# Fitting a nanobody to a GAF domain

How does a binder cover a surface where greasy and aromatic side chains lie among charges and hydroxyls? Burying nonpolar surface is favorable, but burying a polar group without a partner carries a cost. This is the problem posed by a site of helices, strands and loops on a GAF domain-containing protein from the Terrabacteria group.

Target sequence: MTRASALQRLRRIGGVATESRALRSAALAEIGRVVSFDAYVWALTDPETSVGTAPVAFVPPALMPDLPRLIRLKYLTPVNRWTSLSRAARLDVPAASLVWRELLQGHGVTDVASVVFRDRYGCWAFLDLWRLGGTFARDELAFLDEVVSLLTGHLRRCVALCFAATAGVGPATQAR

Starting nanobody: EVQLVESGGGLVQAGGSLRLSCVASGIDIELLPLAWYRQPPGNERDWVATIFPSRTWYADSVKGRFTVSRDNAKNTLYLQMNSLEPEDTATYYCWDYFNQIWGQGTLVTVSS

The predicted pose of the binder on its target:
Amino acid sequence: MTRASALQRLRRIGGVATESRALRSAALAEIGRVVSFDAYVWALTDPETSVGTAPVAFVPPALMPDLPRLIRLKYLTPVNRWTSLSRAARLDVPAASLVWRELLQGHGVTDVASVVFRDRYGCWAFLDLWRLGGTFARDELAFLDEVVSLLTGHLRRCVALCFAATAGVGPATQAR
Amino acid sequence: EVQLVESGGGLVQAGGSLRLSCVASGIDIELLPLAWYRQPPGNERDWVATIFPSRTWYADSVKGRFTVSRDNAKNTLYLQMNSLEPEDTATYYCWDYFNQIWGQGTLVTVSS
């Protein structure tokens, strides 16, 4: 699977998606054809507070009940903290990560690539990809940065459409 | 619309084997995290096995007896159940972690 081919399909997916779960589902499939992963956590964020909402996730089954704690720790850890990242990063020193020490090491996790979908309008999503064997290479992280460039605006659009639909923005929508 | 439909349940004697199928429609199961759960009569749903993408996880109670697999060409998730015990009696459900969708279930009854 070539990177150029995957990026072209991601561009198409972003251009036609109207709902964030569908966008993230199609995107994970395309990302996985280029950068393999064994687990993931992808949360949308409020652009003003960076609070995560509407997560789609799969982690080793024993950790699924701990998903809220996993997400909370990504705001607290000194290493690859979602609120501090500017580009895709792997877990260079696992023992320095609060998340790894508290939860991941006992479940066979060997690396995590952390990704933030931020543009000039705010932060719209956080994504962690996990490996249970091997580590993420530099060129794989570079591919994830390209995915950010392609998808952040589309994620913003999906989040904005969701807020407008649920909040009743504008006089006409208040009648519903 | 995404749907998951289980089949292959039935009555089987202890020590027997059965293969369950979960056919997906409206979504491609390739690269999706998928699971089997079971609900014994009068009890909560218990996790049985998970596959994603080629890695598998099993509940301790079924390790060595059950095998989860998928056939992407048929868009189908399988559970091969061997050495069945009366305690395996349950309604078996497939689960899509990503879309958070259950199948309707298929009943397996293991007689002693």
């Amino acid at each position: 699977m070539t990177r150029a081919s995957a990026l072209q399909r991601l561009r198409r997916i972003g251009g036609v998606a109207t709902e964030s779960r569908a966008l993230r589902s199609a995107a994970l499939a395309e990302i996985g054809r280029v950068v393999s992963f064994d687990a993931y956590v992808w949360a949308l964020t409020d652009p003003e507070t960076s609070v995560g909402t509407a997560p789609v996730a799969f982690v080793p089954p024993a950790l699924m009940p701990d998903l809220p704690r996993l997400i909370r720790l990504k705001y607290l850890t000194p290493v690859n903290r979602w609120t501090s990242l500017s580009r895709a990063a792997r877990l260079d020193v696992p023992a320095a990560s609060l998340v790894w020490r508290e939860l991941l090491q006992g479940h066979g996790v060997t690396d995590v690539a952390s990704v933030v979908f931020r543009d000039r309008y705010g932060c719209w999503a956080f994504l962690d990809l996990w490996r249970l064997g091997g580590t993420f290479a530099r060129d794989e992280l570079a591919f994830l940065d390209e995915v950010v460039s392609l998808l952040t605006g589309h994620l913003r659009r999906c989040v904005a459409l969701c807020f407008a639909a649920t909040a009743g923005v504008g006089p006409a929508t208040q009648a519903r | 619309e995404v749907q998951l439909v289980e089949s292959g349940g039935g009555l089987v004697q202890a020590g027997g084997s059965l293969r369950l199928s979960c056919v997906a429609s409206g979504i491609d199961i390739e690269l999706l995290p998928l699971a089997w759960y079971r609900q014994p009569p009068g009890n909560e749903r218990d996790w049985v096995a998970t596959i994603f993408p080629s890695r598998t996880w099993y509940a301790d109670s079924v390790k060595g007896r059950f095998t989860v697999s998928r056939d992407n060409a048929k868009n189908t998730l399988y559970l091969q159940m061997n050495s069945l015990e009366p305690e395996d009696t349950a309604t078996y459900y497939c689960w899509d972690y990503f879309n958070q969708i259950w199948g309707q279930g298929t009943l397996v009854t293991v007689s002693s």

Every structure and effect described here comes from a computer's prediction of the complex, and none is measured. Numbering runs sequentially along each chain, without an antibody numbering scheme.

Initially, the binder's P33, T50, F52, W57 and Y97 gather around target F58. Binder F98 lies between a target helix and Y40, while binder E30 and R55 form salt bridges with target R33 and D38, respectively. Each trial mutates the reference, meaning the best design so far.

## R55Y

What does R55Y, in CDR2, do to the interaction with the target?

Result: It greatly loosens the predicted interaction. Tyrosine still touches target D38 and L132, but cannot replace arginine's salt bridge with D38, a likely reason for the decline. Elsewhere, binder F98 loses contact with target R21 and R24, while binder Q100 gains a hydrogen bond to R21.

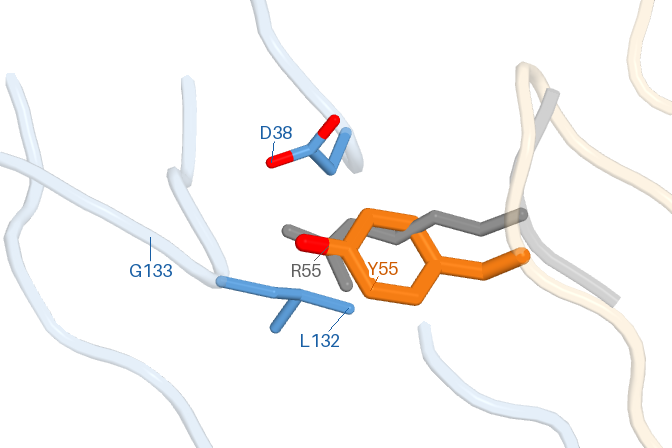
R55Y beside target D38, L132 and G133, with the old side chain gray, the new one orange and target residues blue. Dashes in these pictures mark polar contacts in a single prediction; a bond that most other predictions lack is treated as absent in the text.

## Y97G

Would Y97G, in CDR3, strengthen the binder's grip?

Result: No, the modelled grip is far weaker. Tyrosine rests against target F58 and M64, and glycine has no side chain to cover this hydrophobic patch. The variant cannot be placed reliably, so its new contacts are unknown.

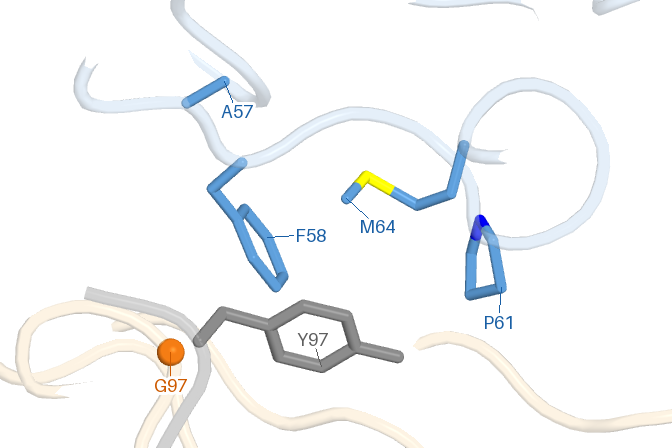
Y97G with target F58, P61 and M64.

## L32Y/Y97V

Is it true that L32Y/Y97V, in CDR1 and CDR3, would impair recognition?

Result: Not true; predicted recognition stays about level, and the reference is unchanged. Binder L32 only grazes target S25, whereas Y32 lies against A29. Valine keeps target F58 but gives up M64. Binder L31 and P33 lose contacts, while binder S54 gains a hydrogen bond to target D38. Gains may offset losses, so valine alone is not shown to be harmless.

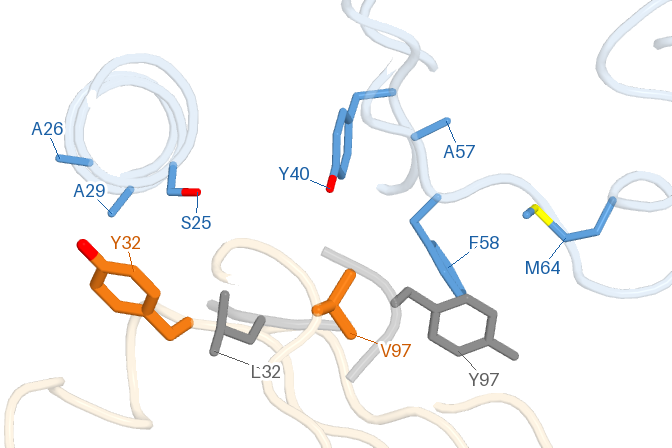
L32Y/Y97V with target S25, A29, F58 and M64.

## F52A/R55H

How does predicted affinity change with F52A/R55H, both in CDR2?

Result: It falls sharply. The F52 ring spans target F37, D38, Y40 and F58, of which alanine reaches only F58. Histidine stays beside target L132 but loses the D38 salt bridge, though binder S54 now hydrogen-bonds to D38. Either mutation could account for the fall.

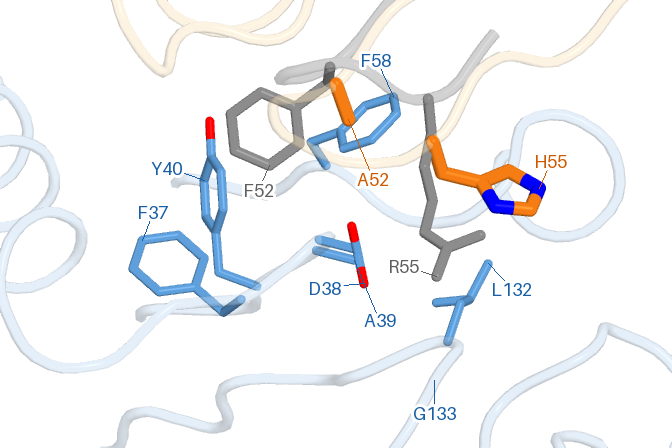
F52A/R55H with target F37, D38, Y40, F58 and L132.

## Y97R

True or false: relative to the reference, Y97R would favor binding.

Result: False; it is predicted to disfavor binding. Arginine reaches target F58 and M64 just as tyrosine does, so the contacts alone do not explain this. A flexible, charged chain probably suits these nonpolar neighbors less well than a ring.

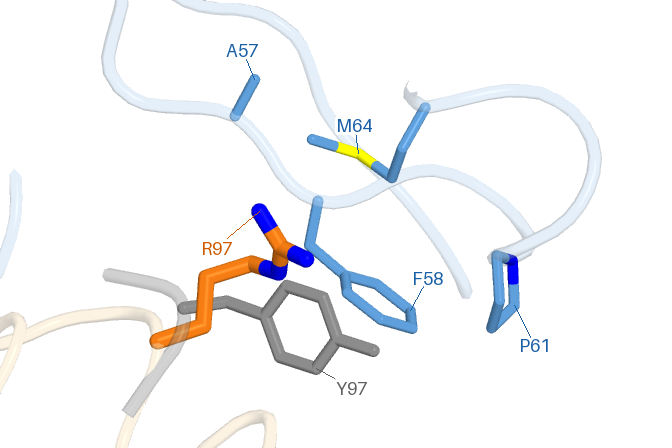
Y97R with target F58, P61 and M64.

## F52E

If we make F52E, do we lose affinity?

Result: Yes, predicted affinity drops steeply. The model finds no trustworthy arrangement for this complex. Glutamate presumably fails to replace the ring's packing among target F37, Y40 and F58, and its negative charge may repel target D38.

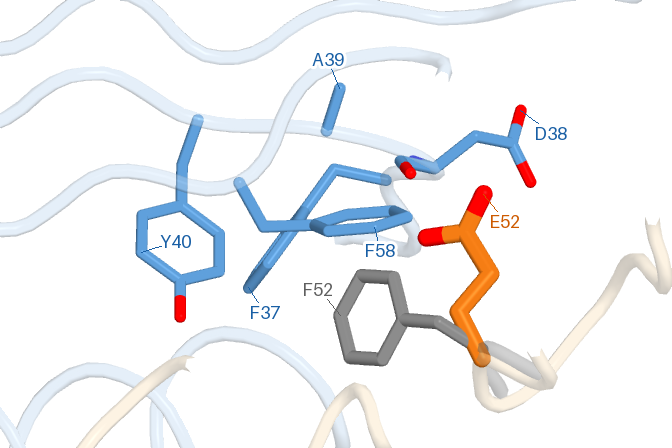
F52E laid onto the reference's pose, with target F37, D38, Y40 and F58.

## Y97P

What does Y97P do to the interaction?

Result: The computed interaction becomes much looser. As with glycine, the binder's position is too uncertain to read contacts from. Proline lacks tyrosine's reach toward target F58 and M64, and its constrained backbone may also distort CDR3.

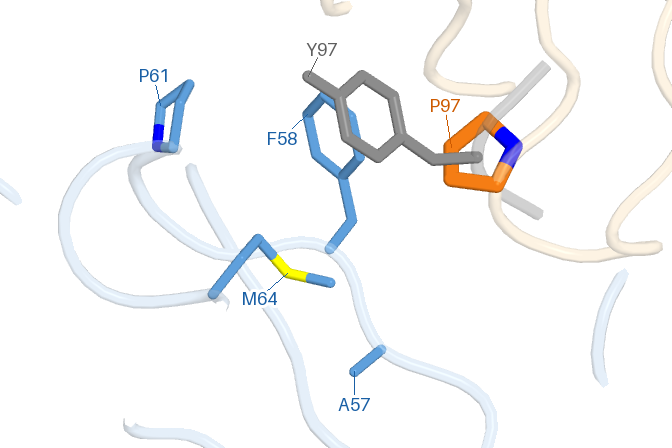
Y97P with target F58, P61 and M64.

## Y97K

Would Y97K strengthen the grip?

Result: No, it weakens the predicted grip. Lysine keeps target F58 but not M64, and binder P33, T50 and F98 lose touch with target Y40, P61 and R21, respectively. Together with arginine, this suggests that positive charge fits poorly here.

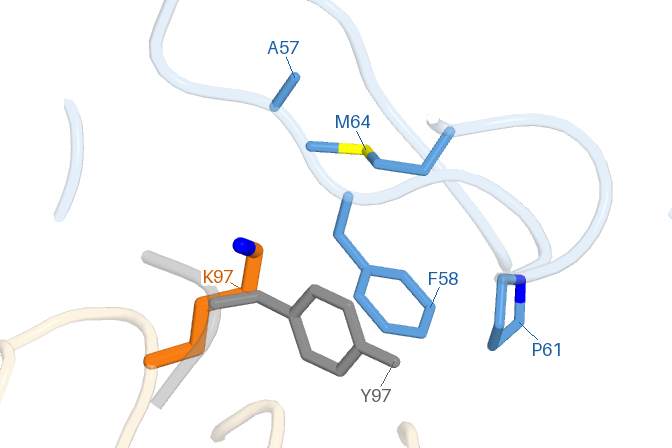
Y97K with target F58, P61 and M64.

## I29V/Q100L

Is it true that I29V/Q100L, in CDR1 and CDR3, would impair recognition?

Result: Not true; predicted recognition improves, and this design becomes the reference. Neither residue at binder position 29 makes lasting target contact, and leucine at 100 merely brushes target R21, as glutamine does. The contacts leave the gain unexplained, and neither mutation can be credited separately.

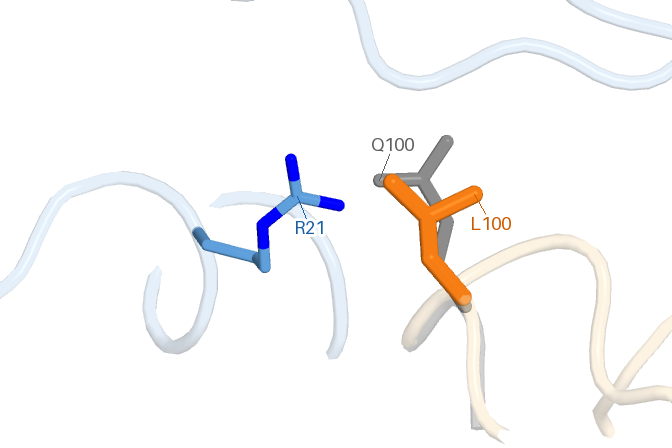
Q100L, from the I29V/Q100L pair, with target R21.

## L31T

How does predicted affinity change with L31T, in CDR1?

Result: It rises, and T31 joins I29V/Q100L in the reference. Threonine is smaller and more polar than leucine, yet both sit against target A29 in a helix. No new contact accounts for the improvement.

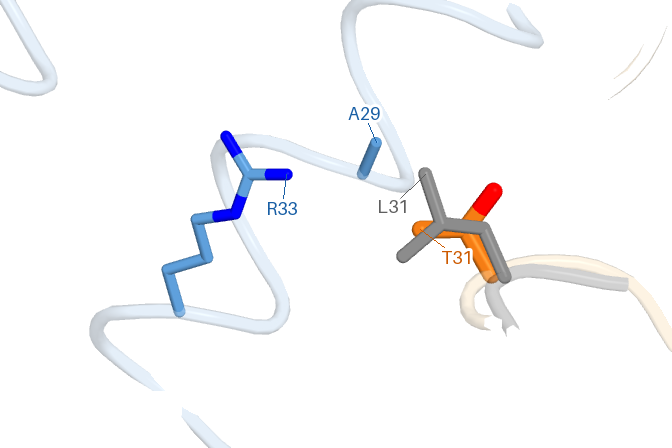
L31T with target A29 and R33.

## F98L

True or false: F98L, in CDR3, would favor binding.

Result: False; modelled binding is weaker. Phenylalanine touches target R21, R24, S25, L28, Y40 and V56, and its backbone hydrogen-bonds to R21. Leucine retains that bond but packs only against S25 and Y40, apparently giving up coverage with nothing in return.

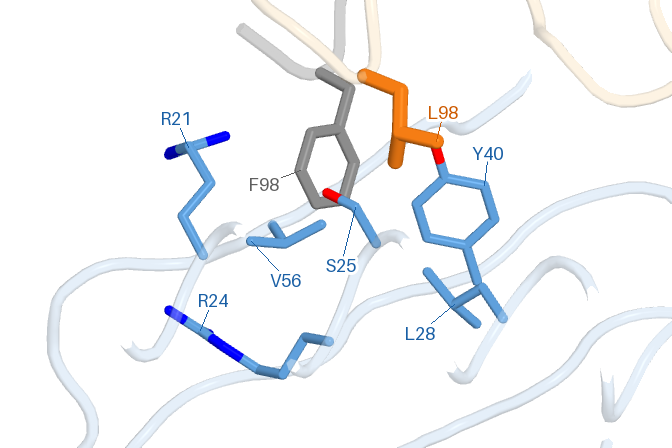
F98L with target R21, R24, S25, L28, Y40 and V56.

## T31L/T50V

If we make T31L/T50V, in CDR1 and CDR2, do we lose affinity?

Result: Yes, predicted affinity falls. Position 31 still meets target A29, and valine, which swaps threonine's hydroxyl for a methyl, still meets target F58 and P61. T31L undoes the earlier gain and may be enough to explain the loss, so the effect of T50V is unresolved.

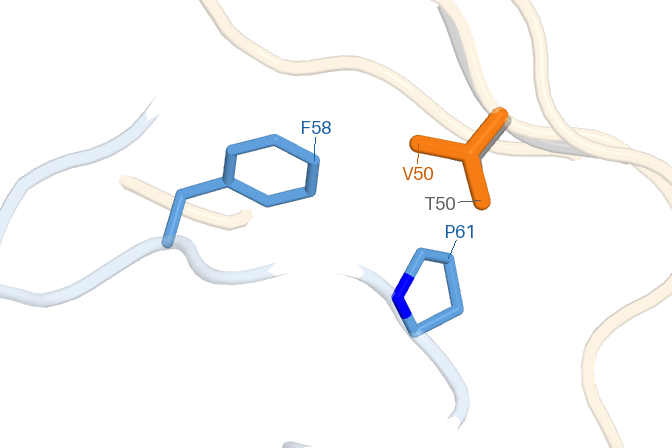
T50V, from the T31L/T50V pair, with target F58 and P61.

## F98I

What does F98I do to the interaction?

Result: It loosens the predicted interaction. Isoleucine keeps the backbone bond to target R21 and touches Y40 and V56, but loses the ring's packing along the helix from R21 to L28. Like leucine, it seems to cover less without adding any polar interaction.

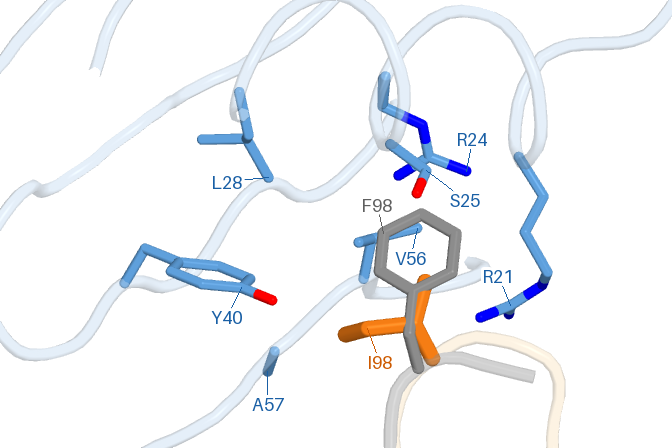
F98I with target R21, S25, L28, Y40 and V56.

## T31F

Would T31F strengthen the grip?

Result: No, predicted binding stays roughly where it is, and the reference keeps T31. The ring extends beyond target A29 to G32 and R33, without evident benefit. Since phenylalanine matches threonine while leucine trails it, neither size nor polarity alone explains this position.

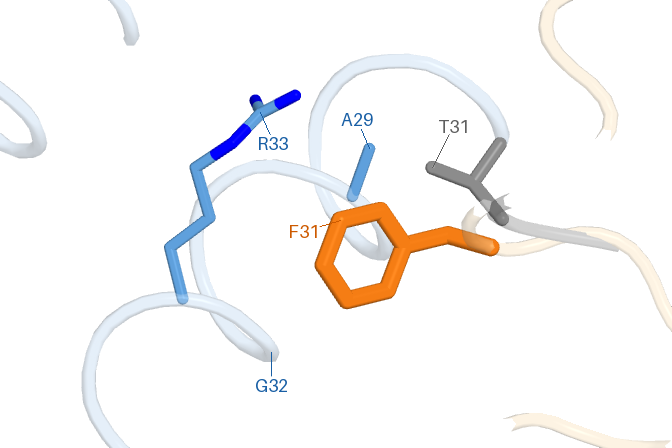
T31F with target A29, G32 and R33.

## F98N

Is it true that F98N would impair recognition?

Result: Not true; predicted recognition improves, and N98 enters the reference. Asparagine keeps the backbone bond to target R21, packs against S25, Y40 and V56, and adds hydrogen bonds to S25 and Y40. Binder L100 also settles against R21. Pairing with these hydroxyl-bearing residues probably repays the lost ring, which leucine and isoleucine cannot do.

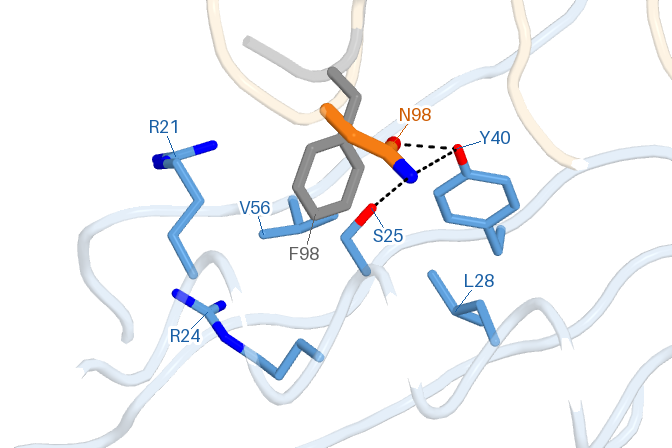
F98N with target R21, S25, Y40 and V56.

## The final design

The best design overall carries I29V/L31T/F98N/Q100L. Its predicted binding is far better than the starting nanobody's, and its interface is modelled with confidence.

Final sequence: EVQLVESGGGLVQAGGSLRLSCVASGIDVETLPLAWYRQPPGNERDWVATIFPSRTWYADSVKGRFTVSRDNAKNTLYLQMNSLEPEDTATYYCWDYNNLIWGQGTLVTVSS

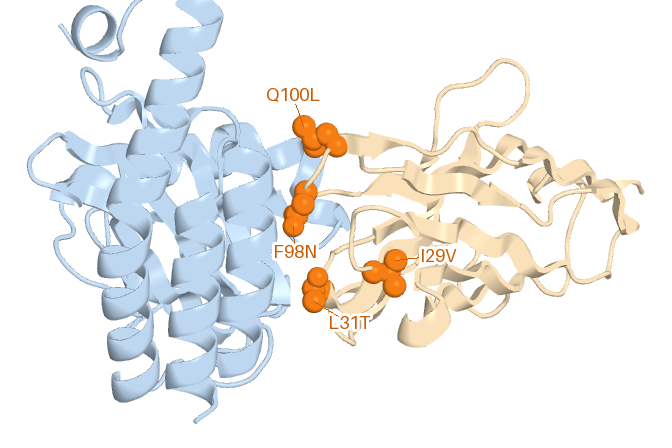
The final complex, with the target pale blue, the binder pale orange and the side chains that differ from the start as orange spheres.

## What does this target want from a binder?

The predictions favor aromatic packing around target F58, flanked by matched polar groups. They support keeping binder F52 against target F37, Y40 and F58, binder Y97 over target F58 and M64, and binder R55 paired with target D38. Binder P33, W47, T50 and W57 complete the cover over target F58 and P61, though none is tested alone.

At binder position 98, they favor asparagine bonding to target S25 and Y40, then phenylalanine, ahead of leucine or isoleucine. At 31, threonine or phenylalanine fares better than leucine, and V29 and L100 are supported only as a pair.

They disfavor glutamate at 52, tyrosine at 55, and glycine, proline or positive charge at 97. Extra contact alone is no guarantee of predicted gain; the chemistry of each side chain appears to matter as much as its reach.